The target was an isochorismatase family protein from Enterobacteriaceae.

Target sequence: MANKVNWSITPSRSLLLVHDMQNFFLNPLPELLRNTLLTNCAQLLAWARGQSIPVVYTGQKGSMNAKERGLLYDFWGVGMDADPVHTAITPLLSPQPGEPVLKKWRYSAFFSSELANIFSDQQRDQIIICGVYAQIGILTTALDAYSRDIEVFLVRDAIADFSQAAHQRM

Starting nanobody (VHH), numbered sequentially along the chain: QVQLQESGGGLVQAGGSLRLSCAASGSISSLGMVTWYRQAPGKQREWVATMLQGGSTLYASSVEGRFTLSRDNAKNTVYLQMNSLKPEDTAVYYCNLYYNGREYWGQGTQVTVSS

This is the structural model for those sequences.
Amino acid sequence: MANKVNWSITPSRSLLLVHDMQNFFLNPLPELLRNTLLTNCAQLLAWARGQSIPVVYTGQKGSMNAKERGLLYDFWGVGMDADPVHTAITPLLSPQPGEPVLKKWRYSAFFSSELANIFSDQQRDQIIICGVYAQIGILTTALDAYSRDIEVFLVRDAIADFSQAAHQRM
Amino acid sequence: QVQLQESGGGLVQAGGSLRLSCAASGSISSLGMVTWYRQAPGKQREWVATMLQGGSTLYASSVEGRFTLSRDNAKNTVYLQMNSLKPEDTAVYYCNLYYNGREYWGQGTQVTVSS
């Protein structure tokens, strides 16, 4: 069982990360799974806002060139285009004023972003993560947070994996 | 229209246990996100524990390891099992349901832990 059902969260120490909830990543998910994921993320978001927990979003930039994507280009090719329909964070989870949207360049949300500074500036050392995909971006972000002495809380019902995405037909 | 009914509060000695229930009724097809809050006299309302619709649970650090959420989907009821109770757990406990973008509140149930 590695799963501990009891999470020890202190709202005044916490930050909610809404990870890569962009239409590009959500559209391949089976409809039932996608709707369940969105419902759970929306509930978590409402809870966090009610606790005055800072909310930070990440999103990948569309149309990254090879330099911007680095090794991701070698594994996944060009990735998401810049079409706002694809790059947009799903409207159900729209950011509010004061909730930054950080550009994500690699698997870890900390890489080349303001995320670490936000934790330091707001004196927070617990991260609650929801969004997509569990492998690999969320896992990498969680390990990076842990190495920075940030306690990590993964909300399983508000996370989906790329293995759950619908297969593209060729 | 959704209604919440809390039950299970009472007087208990320190170290004892209680189980609170939050039962939802009315126009509800499935239990949404259920949150327990508590408010002690002279203090602000404090978050205690939350169960998401998918079953994931989150606990405040003050109750972690002592309180456990569970649910019965057939009865649209969430339970808060409170073990190893301390006098500082004394409060009115409120159930909150977040369902289809709306919040619903129970009336509260008093928990008193004597030393």
């Amino acid at each position: 069982m590695a799963n501990k059902v009891n999470w020890s969260i202190t709202p005044s120490r916490s930050l909610l990360l809404v990870h890569d909830m962009q239409n590009f990543f959500l559209n391949p998910l089976p409809e039932l799974l996608r709707n369940t994921l969105l419902t759970n993320c929306a509930q978590l978001l409402a809870w966090a806002r009610g606790q005055s927990i800072p909310v930070v979003y990440t999103g990948q930039k569309g149309s990254m060139n090879a330099k911007e994507r680095g090794l991701l280009y070698d594994f996944w090719g060009v990735g998401m285009d810049a079409d706002p329909v694809h790059t947009a964070i799903t409207p159900l989870l729209s950011p509010q004023p004061g909730e930054p949207v950080l550009k994500k360049w690699r698997y870890s949300a900390f890489f080349s972003s303001e995320l670490a500074n936000i934790f330091s500036d707001q004196q927070r050392d617990q991260i609650i993560i929801c969004g997509v995909y569990a492998q690999i971006g969320i896992l990498t972000t969680a390990l990076d947070a842990y190495s920075r002495d940030i306690e990590v809380f993964l909300v399983r019902d508000a996370i989906a994996d790329f293995s759950q995405a619908a297969h593209q037909r060729m | 229209q959704v209604q919440l009914q809390e039950s299970g509060g009472g007087l208990v000695q320190a170290g004892g246990s209680l189980r609170l229930s939050c039962a939802a009724s009315g126009s509800i097809s499935s239990l949404g996100m259920v949150t327990w809050y508590r408010q002690a006299p002279g203090k602000q309302r404090e978050w205690v524990a939350t169960m998401l619709q998918g079953g994931s649970t989150l606990y405040a650090s003050s109750v972690e390891g002592r309180f456990t959420l569970s649910r019965d989907n057939a009865k649209n009821t969430v339970y808060l099992q409170m073990n190893s109770l301390k006098p500082e757990d004394t409060a009115v406990y409120y159930c909150n349901l977040y369902y289809n973008g709306r919040e619903y509140w129970g009336q509260g149930t008093q928990v008193t832990v004597s030393s």

All structures and outcomes described here came from computational prediction, not from measurement.

## Position 50

With Thr50→Val in the binder's CDR2, the modelled interface deteriorated relative to the starting design, which served as the baseline. Valine kept the branched shape of threonine but replaced its hydroxyl with a methyl group, giving up a potential hydrogen bond. Neither design could be placed reliably on the target, so the result could not be traced to a contact.

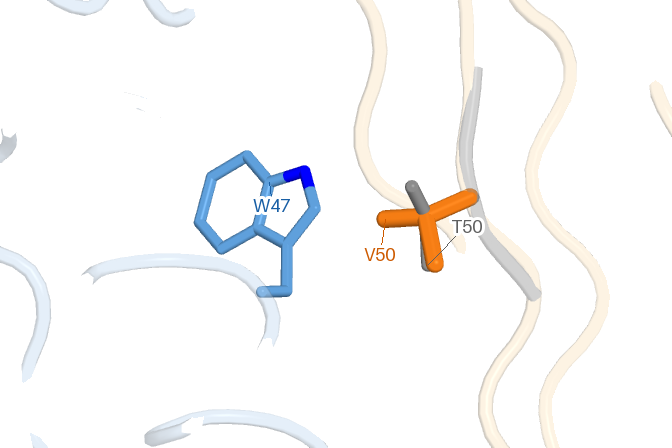
Thr50→Val near target Trp47, with the old side chain in gray, the new one in orange and the target in blue. These views use one predicted model apiece and draw its polar contacts as dashes; only those that persist from model to model count as bonds in the text.

## Positions 56 and 98

The mutant Ser56→Asp/Tyr98→Thr came out behind in the prediction. It added a negative charge to CDR2 and exchanged an aromatic ring in CDR3 for a small polar side chain. Its placement was as uncertain as the baseline's, and the effects of the two mutations could not be separated.

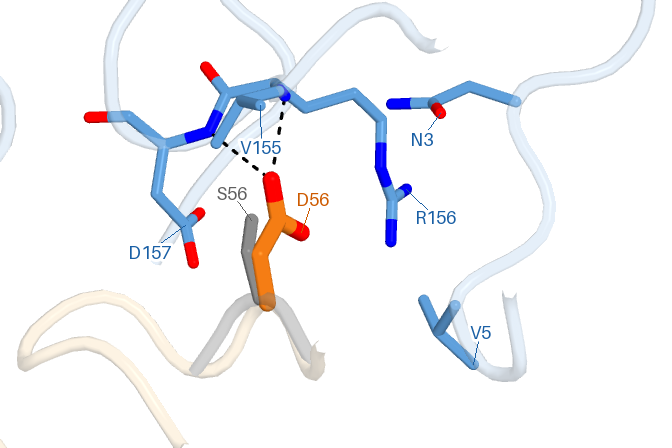
Ser56→Asp, with target residues including Val155, Arg156 and Asp157.

## Positions 59 and 98

Tyr59→Phe/Tyr98→Asn also gave a poorer modelled interface. The CDR2 mutation removed only a hydroxyl, whereas the CDR3 mutation replaced the whole ring with a short amide. No dependable binding geometry emerged to show which mattered.

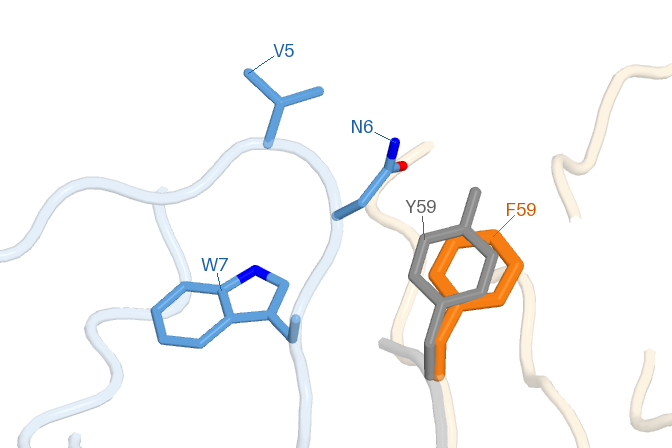
Tyr59→Phe, with target Val5, Asn6 and Trp7.

## Positions 32, 52 and 98

For Gly32→Ala/Leu52→Val/Tyr98→Val, the prediction again fell behind the baseline. Alanine restricted the CDR1 backbone, and the valines reduced side-chain reach in CDR2 and CDR3. The complex remained too uncertain for contacts to explain the decline.

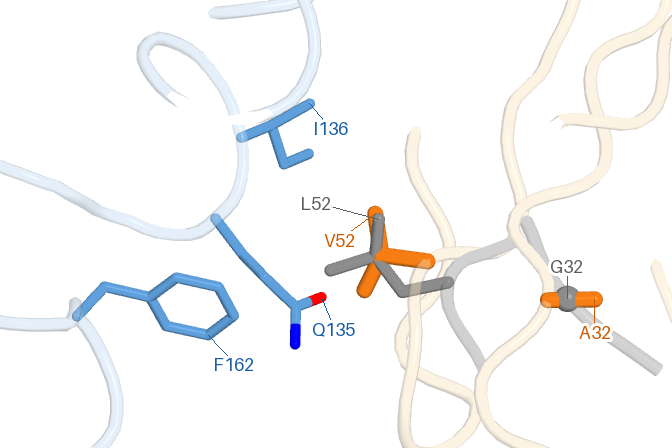
Leu52→Val and Gly32→Ala, with the old binder superposed on the new pose and target Gln135, Ile136 and Phe162 drawn.

## Position 55

The single mutation Gly55→Phe made the modelled interface deteriorate. Glycine permits backbone angles that are unfavorable for other residues, so a bulky aromatic may have been hard to accommodate in the CDR2 loop. This remained an inference, since neither design docked convincingly.

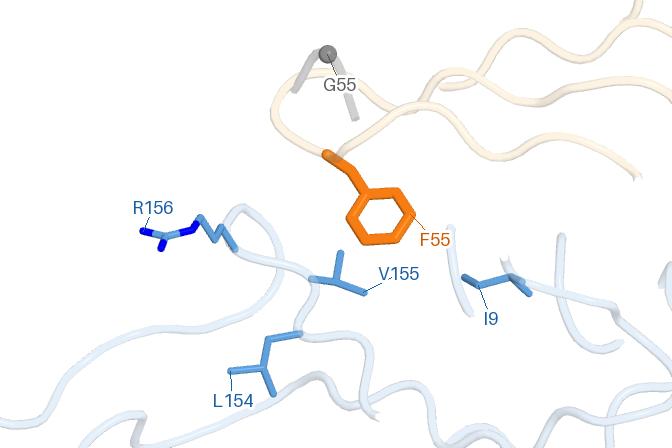
Gly55→Phe, with the old binder superposed on the new pose and target Ile9, Leu154, Val155 and Arg156 drawn.

## Positions 33, 57 and 98

Met33→His/Thr57→Val/Tyr98→Asn finished behind in the prediction, leaving the starting design as the baseline. A flexible nonpolar side chain in CDR1 became a polar ring, CDR2 lost a hydroxyl, and CDR3 lost an aromatic group. There was again no trustworthy arrangement to interpret. Every mutant lacking Tyr98 had so far fared worse, although each carried other mutations too.

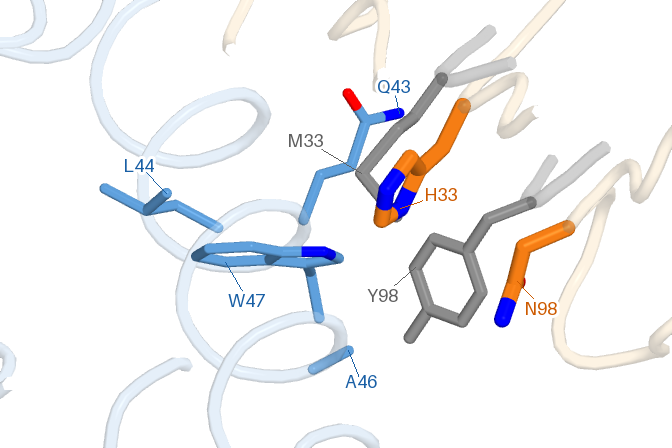
Met33→His and Tyr98→Asn, with target Gln43, Leu44, Ala46 and Trp47.

## Positions 32, 52 and 103

With Gly32→Ser/Leu52→Phe/Glu103→Asn, the modelled interface improved, and this mutant became the baseline. The binder now had a defined position against a target helix. Its Phe52 in CDR2 rested on target Gln43 and Leu44, and Ser32 in CDR1 just grazed Gln43. Asn103 in CDR3 made no consistent contact.

The phenyl ring plausibly suited the nonpolar surface of leucine and the aliphatic stem of glutamine. However, serine could also have steadied CDR1, and the loss of a negative charge at position 103 could have acted indirectly, so the gain belonged to the combination.

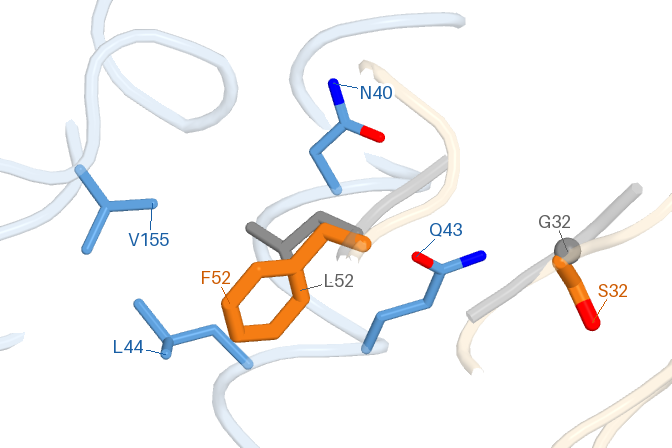
Leu52→Phe and Gly32→Ser, with target Asn40, Gln43, Leu44 and Val155.

## Position 56

Ser56→Gly caused the modelled interface to deteriorate sharply. In the baseline, binder Ser56 lay against Asp157 in a target loop and hydrogen-bonded to it through both backbone and side chain. With glycine, the binder no longer had a reliable placement at all.

A serine hydroxyl is a compact partner for a carboxylate. Removing it probably cost that interaction and may also have loosened CDR2, which would then have had three consecutive glycines. Because the mutation was made alone, it directly implicated Ser56 in holding the modelled complex together.

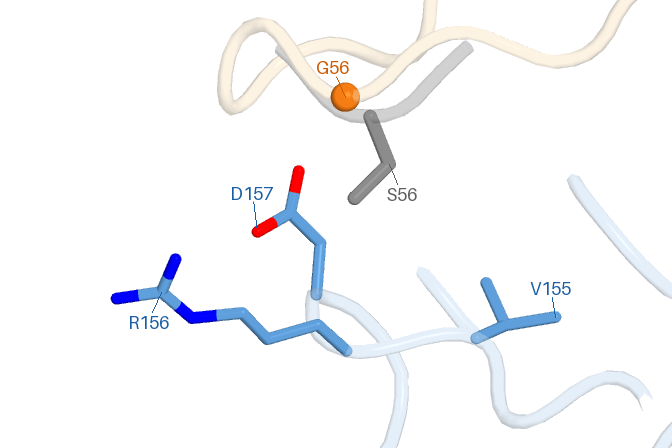
Ser56→Gly, with target Val155, Arg156 and Asp157.

## Position 101

Gly101→Asn left the modelled interface essentially unchanged and was not retained. Neither residue engaged the target persistently from this CDR3 position, so the added amide apparently had nothing to contribute and little to disturb.

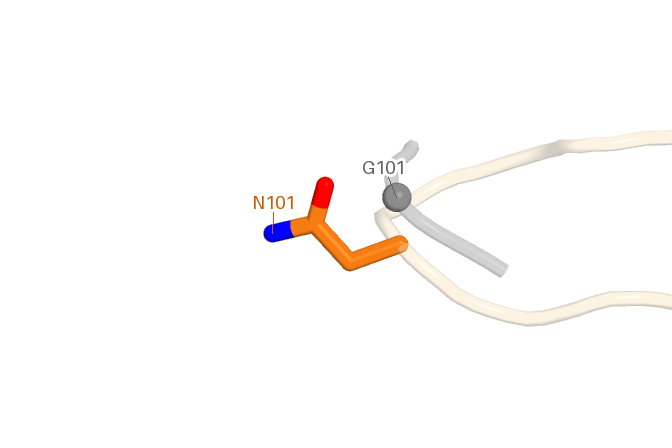
Gly101→Asn, with no target residue close enough to be drawn.

## Positions 33 and 56

Met33→Leu/Ser56→Gln came out far behind in the prediction. Binder Met33 had rested against target Gln43 and Trp47, and Ser56 had bonded to Asp157, but the mutant could not be positioned with confidence. Leucine preserved hydrophobicity while being branched and less adaptable than methionine. Glutamine could still donate a hydrogen bond, though perhaps from too far out to suit the serine's site. Either mismatch could have been responsible.

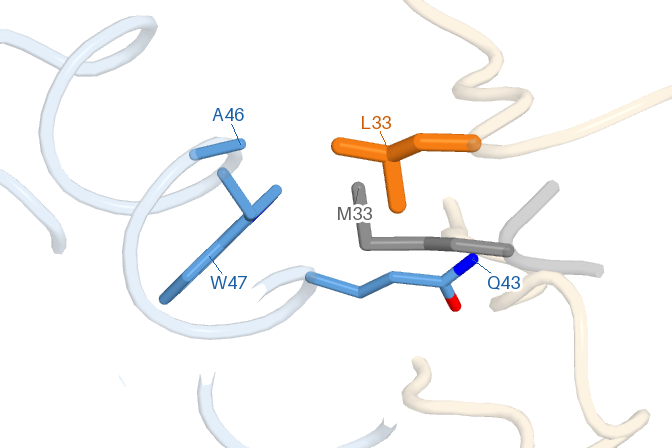
Met33→Leu, with target Gln43, Ala46 and Trp47.

## Positions 54, 56 and 98

A large deterioration of the modelled interface followed Gly54→Leu/Ser56→Asn/Tyr98→Pro. In the baseline, binder Gly54 brushed target Asn40 and Asp157, Ser56 bonded to Asp157, and Tyr98 lay on Ala46. The mutant lost this defined arrangement. Leucine and asparagine may have crowded a closely approaching loop, while proline removed an aromatic surface and constrained the CDR3 backbone.

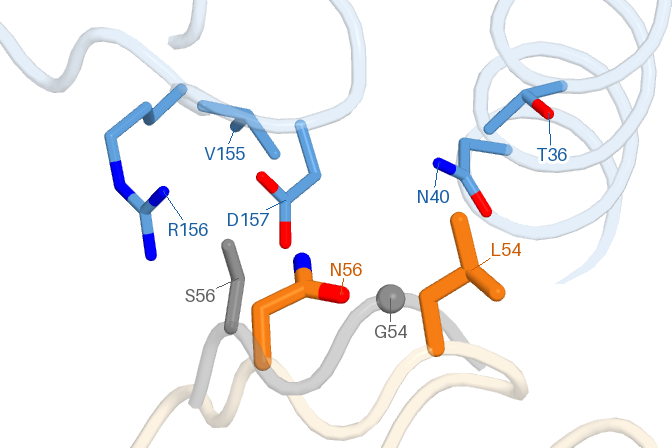
Gly54→Leu and Ser56→Asn, with target residues including Asn40, Val155 and Asp157.

## Positions 56 and 98

Ser56→Gln/Tyr98→Pro likewise trailed the baseline by a wide margin in the prediction. The serine's bonds to target Asp157 and the tyrosine's contact with Ala46 gave way to an uncertain complex. Both mutations had appeared in earlier mutants, and this pairing showed that a severe loss could occur with binder Met33 and Gly54 intact. It did not reveal how the loss divided between the pair.

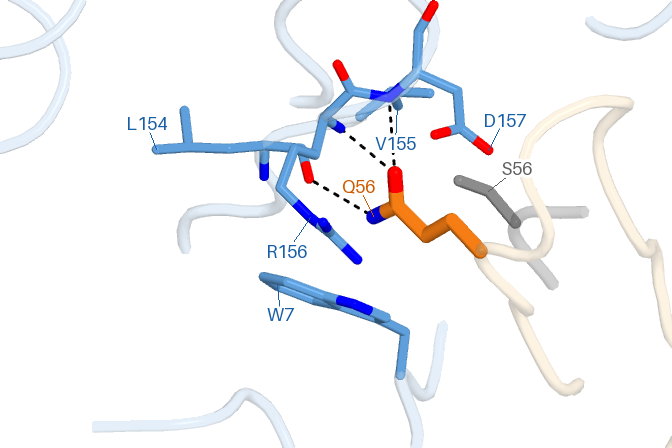
Ser56→Gln, with target residues including Trp7, Val155 and Asp157.

## Positions 33, 56 and 98

The modelled interface of Met33→Glu/Ser56→Gly/Tyr98→Leu deteriorated greatly, with no credible placement remaining. Glutamate introduced a charge where methionine had met target Gln43 and Trp47, and leucine replaced the ring that had covered Ala46. Yet Ser56→Gly, which removed the hydroxyl facing Asp157, had already caused a large loss alone. The result therefore said little about the other mutations, except that they did not compensate.

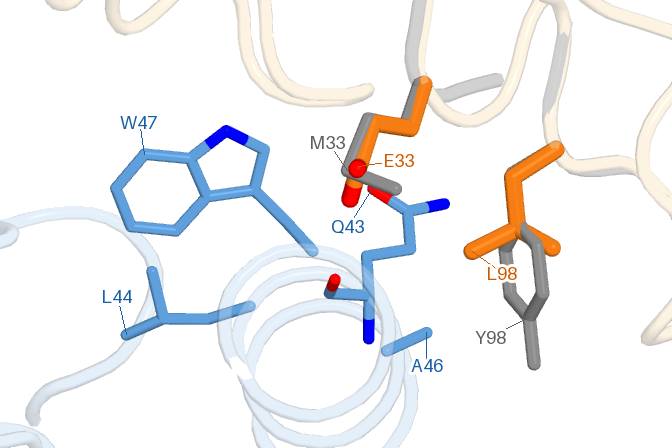
Met33→Glu and Tyr98→Leu, with the mutant superposed on the earlier design's pose and target Gln43, Leu44, Ala46 and Trp47 drawn.

## Positions 33, 56 and 98

Met33→Arg/Ser56→Arg/Tyr98→Asp fell well behind in the prediction and had no settled position on the target. Arginine at binder position 56 might in principle have formed a salt bridge with target Asp157, but it was much longer than the serine that had nestled there. The other mutations put charges where Met33 and Tyr98 had packed against the target helix. Crowding and the cost of burying charge were both plausible causes.

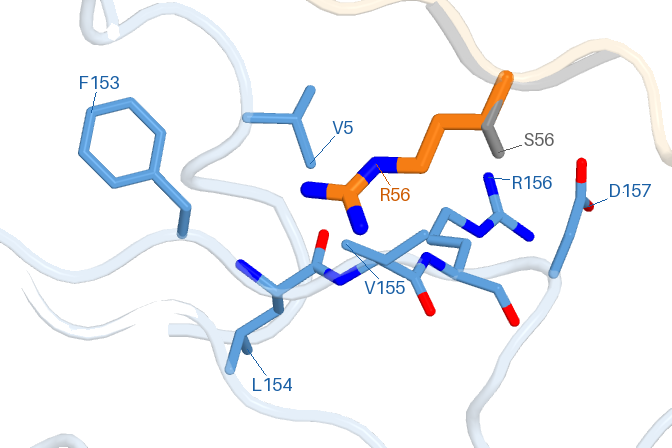
Ser56→Arg, with the mutant superposed on the earlier design's pose and target residues including Val155, Arg156 and Asp157 drawn.

## Positions 33, 52 and 55

With Met33→Thr/Phe52→Ile/Gly55→His, the modelled interface deteriorated severely. Binder Met33 and Phe52 had together covered target Gln43, Leu44 and Trp47, while Gly55 made a backbone hydrogen bond to Asp157. The mutant's placement was unreliable even though Ser56 was retained. The shorter, β-branched threonine and isoleucine may have fitted the helix poorly, and histidine may have distorted the loop, consistent with the earlier decline for phenylalanine at position 55.

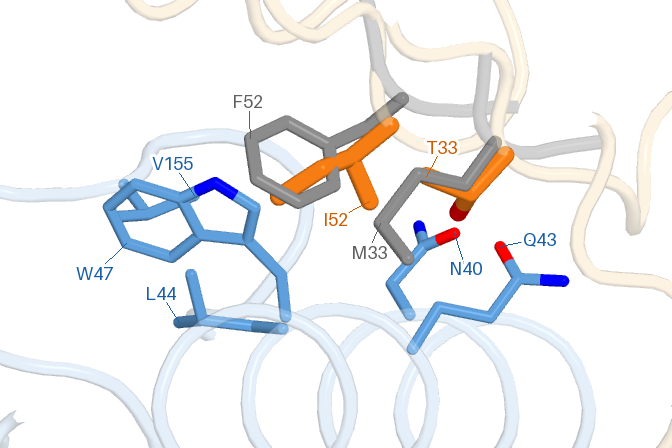
Phe52→Ile and Met33→Thr, with target residues including Gln43, Leu44 and Trp47.

## Position 58

Leu58→Trp came out far ahead in the prediction and became the baseline. In CDR2, leucine had contacted target Ile9 and Trp47. Tryptophan kept those partners and extended to Leu44 and Val155, spanning a hydrophobic patch assembled from a loop, a helix and a strand. The broad indole ring probably filled this site more completely than leucine could.

The gain came despite losses elsewhere. Binder Tyr37 lost its hydrogen bond to target Gln51, and Gly55 and Ser56 lost their backbone bonds to Asp157. The additional nonpolar packing appeared to outweigh them.

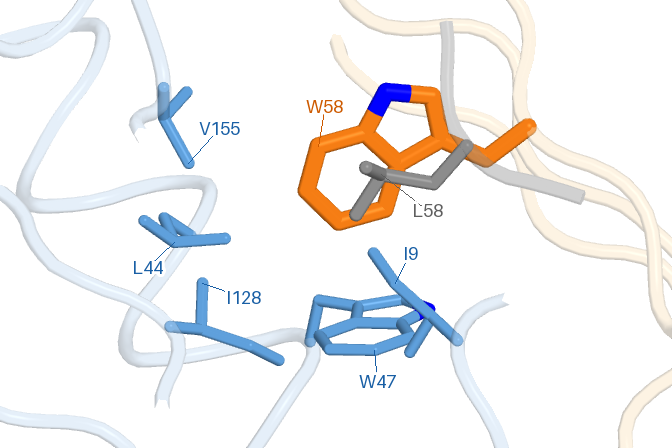
Leu58→Trp, with target Ile9, Leu44, Trp47, Ile128 and Val155.

## Positions 52 and 103

The modelled interface improved with Phe52→Leu/Asn103→His, and both mutations were retained. Binder Phe52 had by now been packing only against target Gln43, and leucine, the original residue, did the same. His103, like asparagine, had no lasting contact with the target.

The differences appeared in neighboring residues. Binder Gly54 gained a backbone hydrogen bond to target Asn40, and Gly55 and Ser56 recovered theirs to Asp157, while Trp58 lost its contact with Val155. Once Trp58 covered Leu44, a smaller residue at position 52 may have let CDR2 settle more closely, although an indirect effect of His103 could not be excluded.

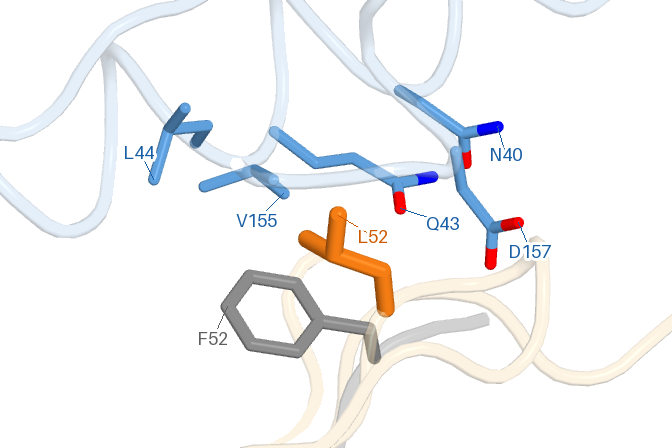
Phe52→Leu, with target Asn40, Gln43, Leu44, Val155 and Asp157.

## The resulting design and the target's preferences

This last mutant was the best overall. It differed from the starting design by Gly32→Ser/Leu58→Trp/Glu103→His, had a confidently modelled interface, and came out far ahead of the start in the prediction.

Final sequence: QVQLQESGGGLVQAGGSLRLSCAASGSISSLSMVTWYRQAPGKQREWVATMLQGGSTWYASSVEGRFTLSRDNAKNTVYLQMNSLKPEDTAVYYCNLYYNGRHYWGQGTQVTVSS

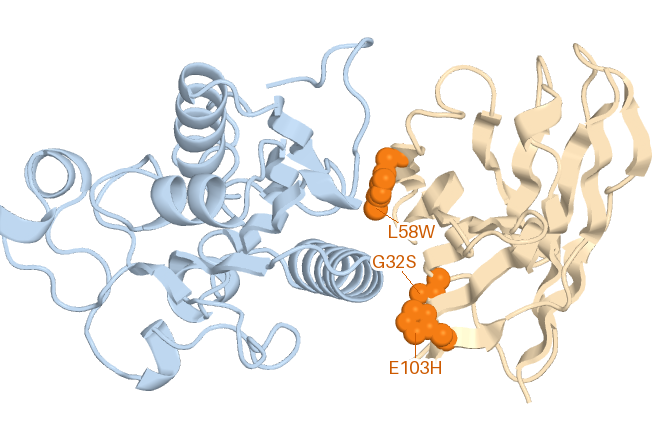
The whole final complex, with the target in pale blue, the binder in pale orange and the side chains that differ from the start as orange spheres.

The predictions favored a large aromatic residue at binder position 58, against target Ile9, Leu44 and Trp47, and tryptophan there gave the clearest gain from a single mutation. Target Trp47 was also met by binder Met33, by framework Trp47, which additionally touched Pro11 and Gln51, and by Thr50, which both packed and hydrogen-bonded. Along the same helix, binder Leu52 rested on Gln43, and Tyr98 on Gln43 and Ala46. Leucine or phenylalanine could serve at position 52, with leucine present in the better combination alongside Trp58.

Around this core, the models favored small residues and well-placed polar groups. Binder Gly54, Gly55 and Ser56 formed backbone hydrogen bonds with target Asn40 and Asp157, and the Ser56 side chain also engaged Asp157. Binder Ser32 and Gln53 hydrogen-bonded to target Gln43, while framework Tyr37 and Glu64 bonded to Gln51 and Ser8, respectively. Positions 101 and 103 made no steady contact.

The predictions argued most directly against removing the Ser56 side chain and, with less structural support, against valine at position 50 or phenylalanine at position 55. Larger residues at positions 54 and 56, and all replacements of Met33 or Tyr98, appeared only in combinations that fell behind, so their individual costs remained uncertain. Overall, the modelled target favored broad hydrophobic coverage around its Leu44 and Trp47, next to a compact glycine- and serine-containing loop at its Asp157.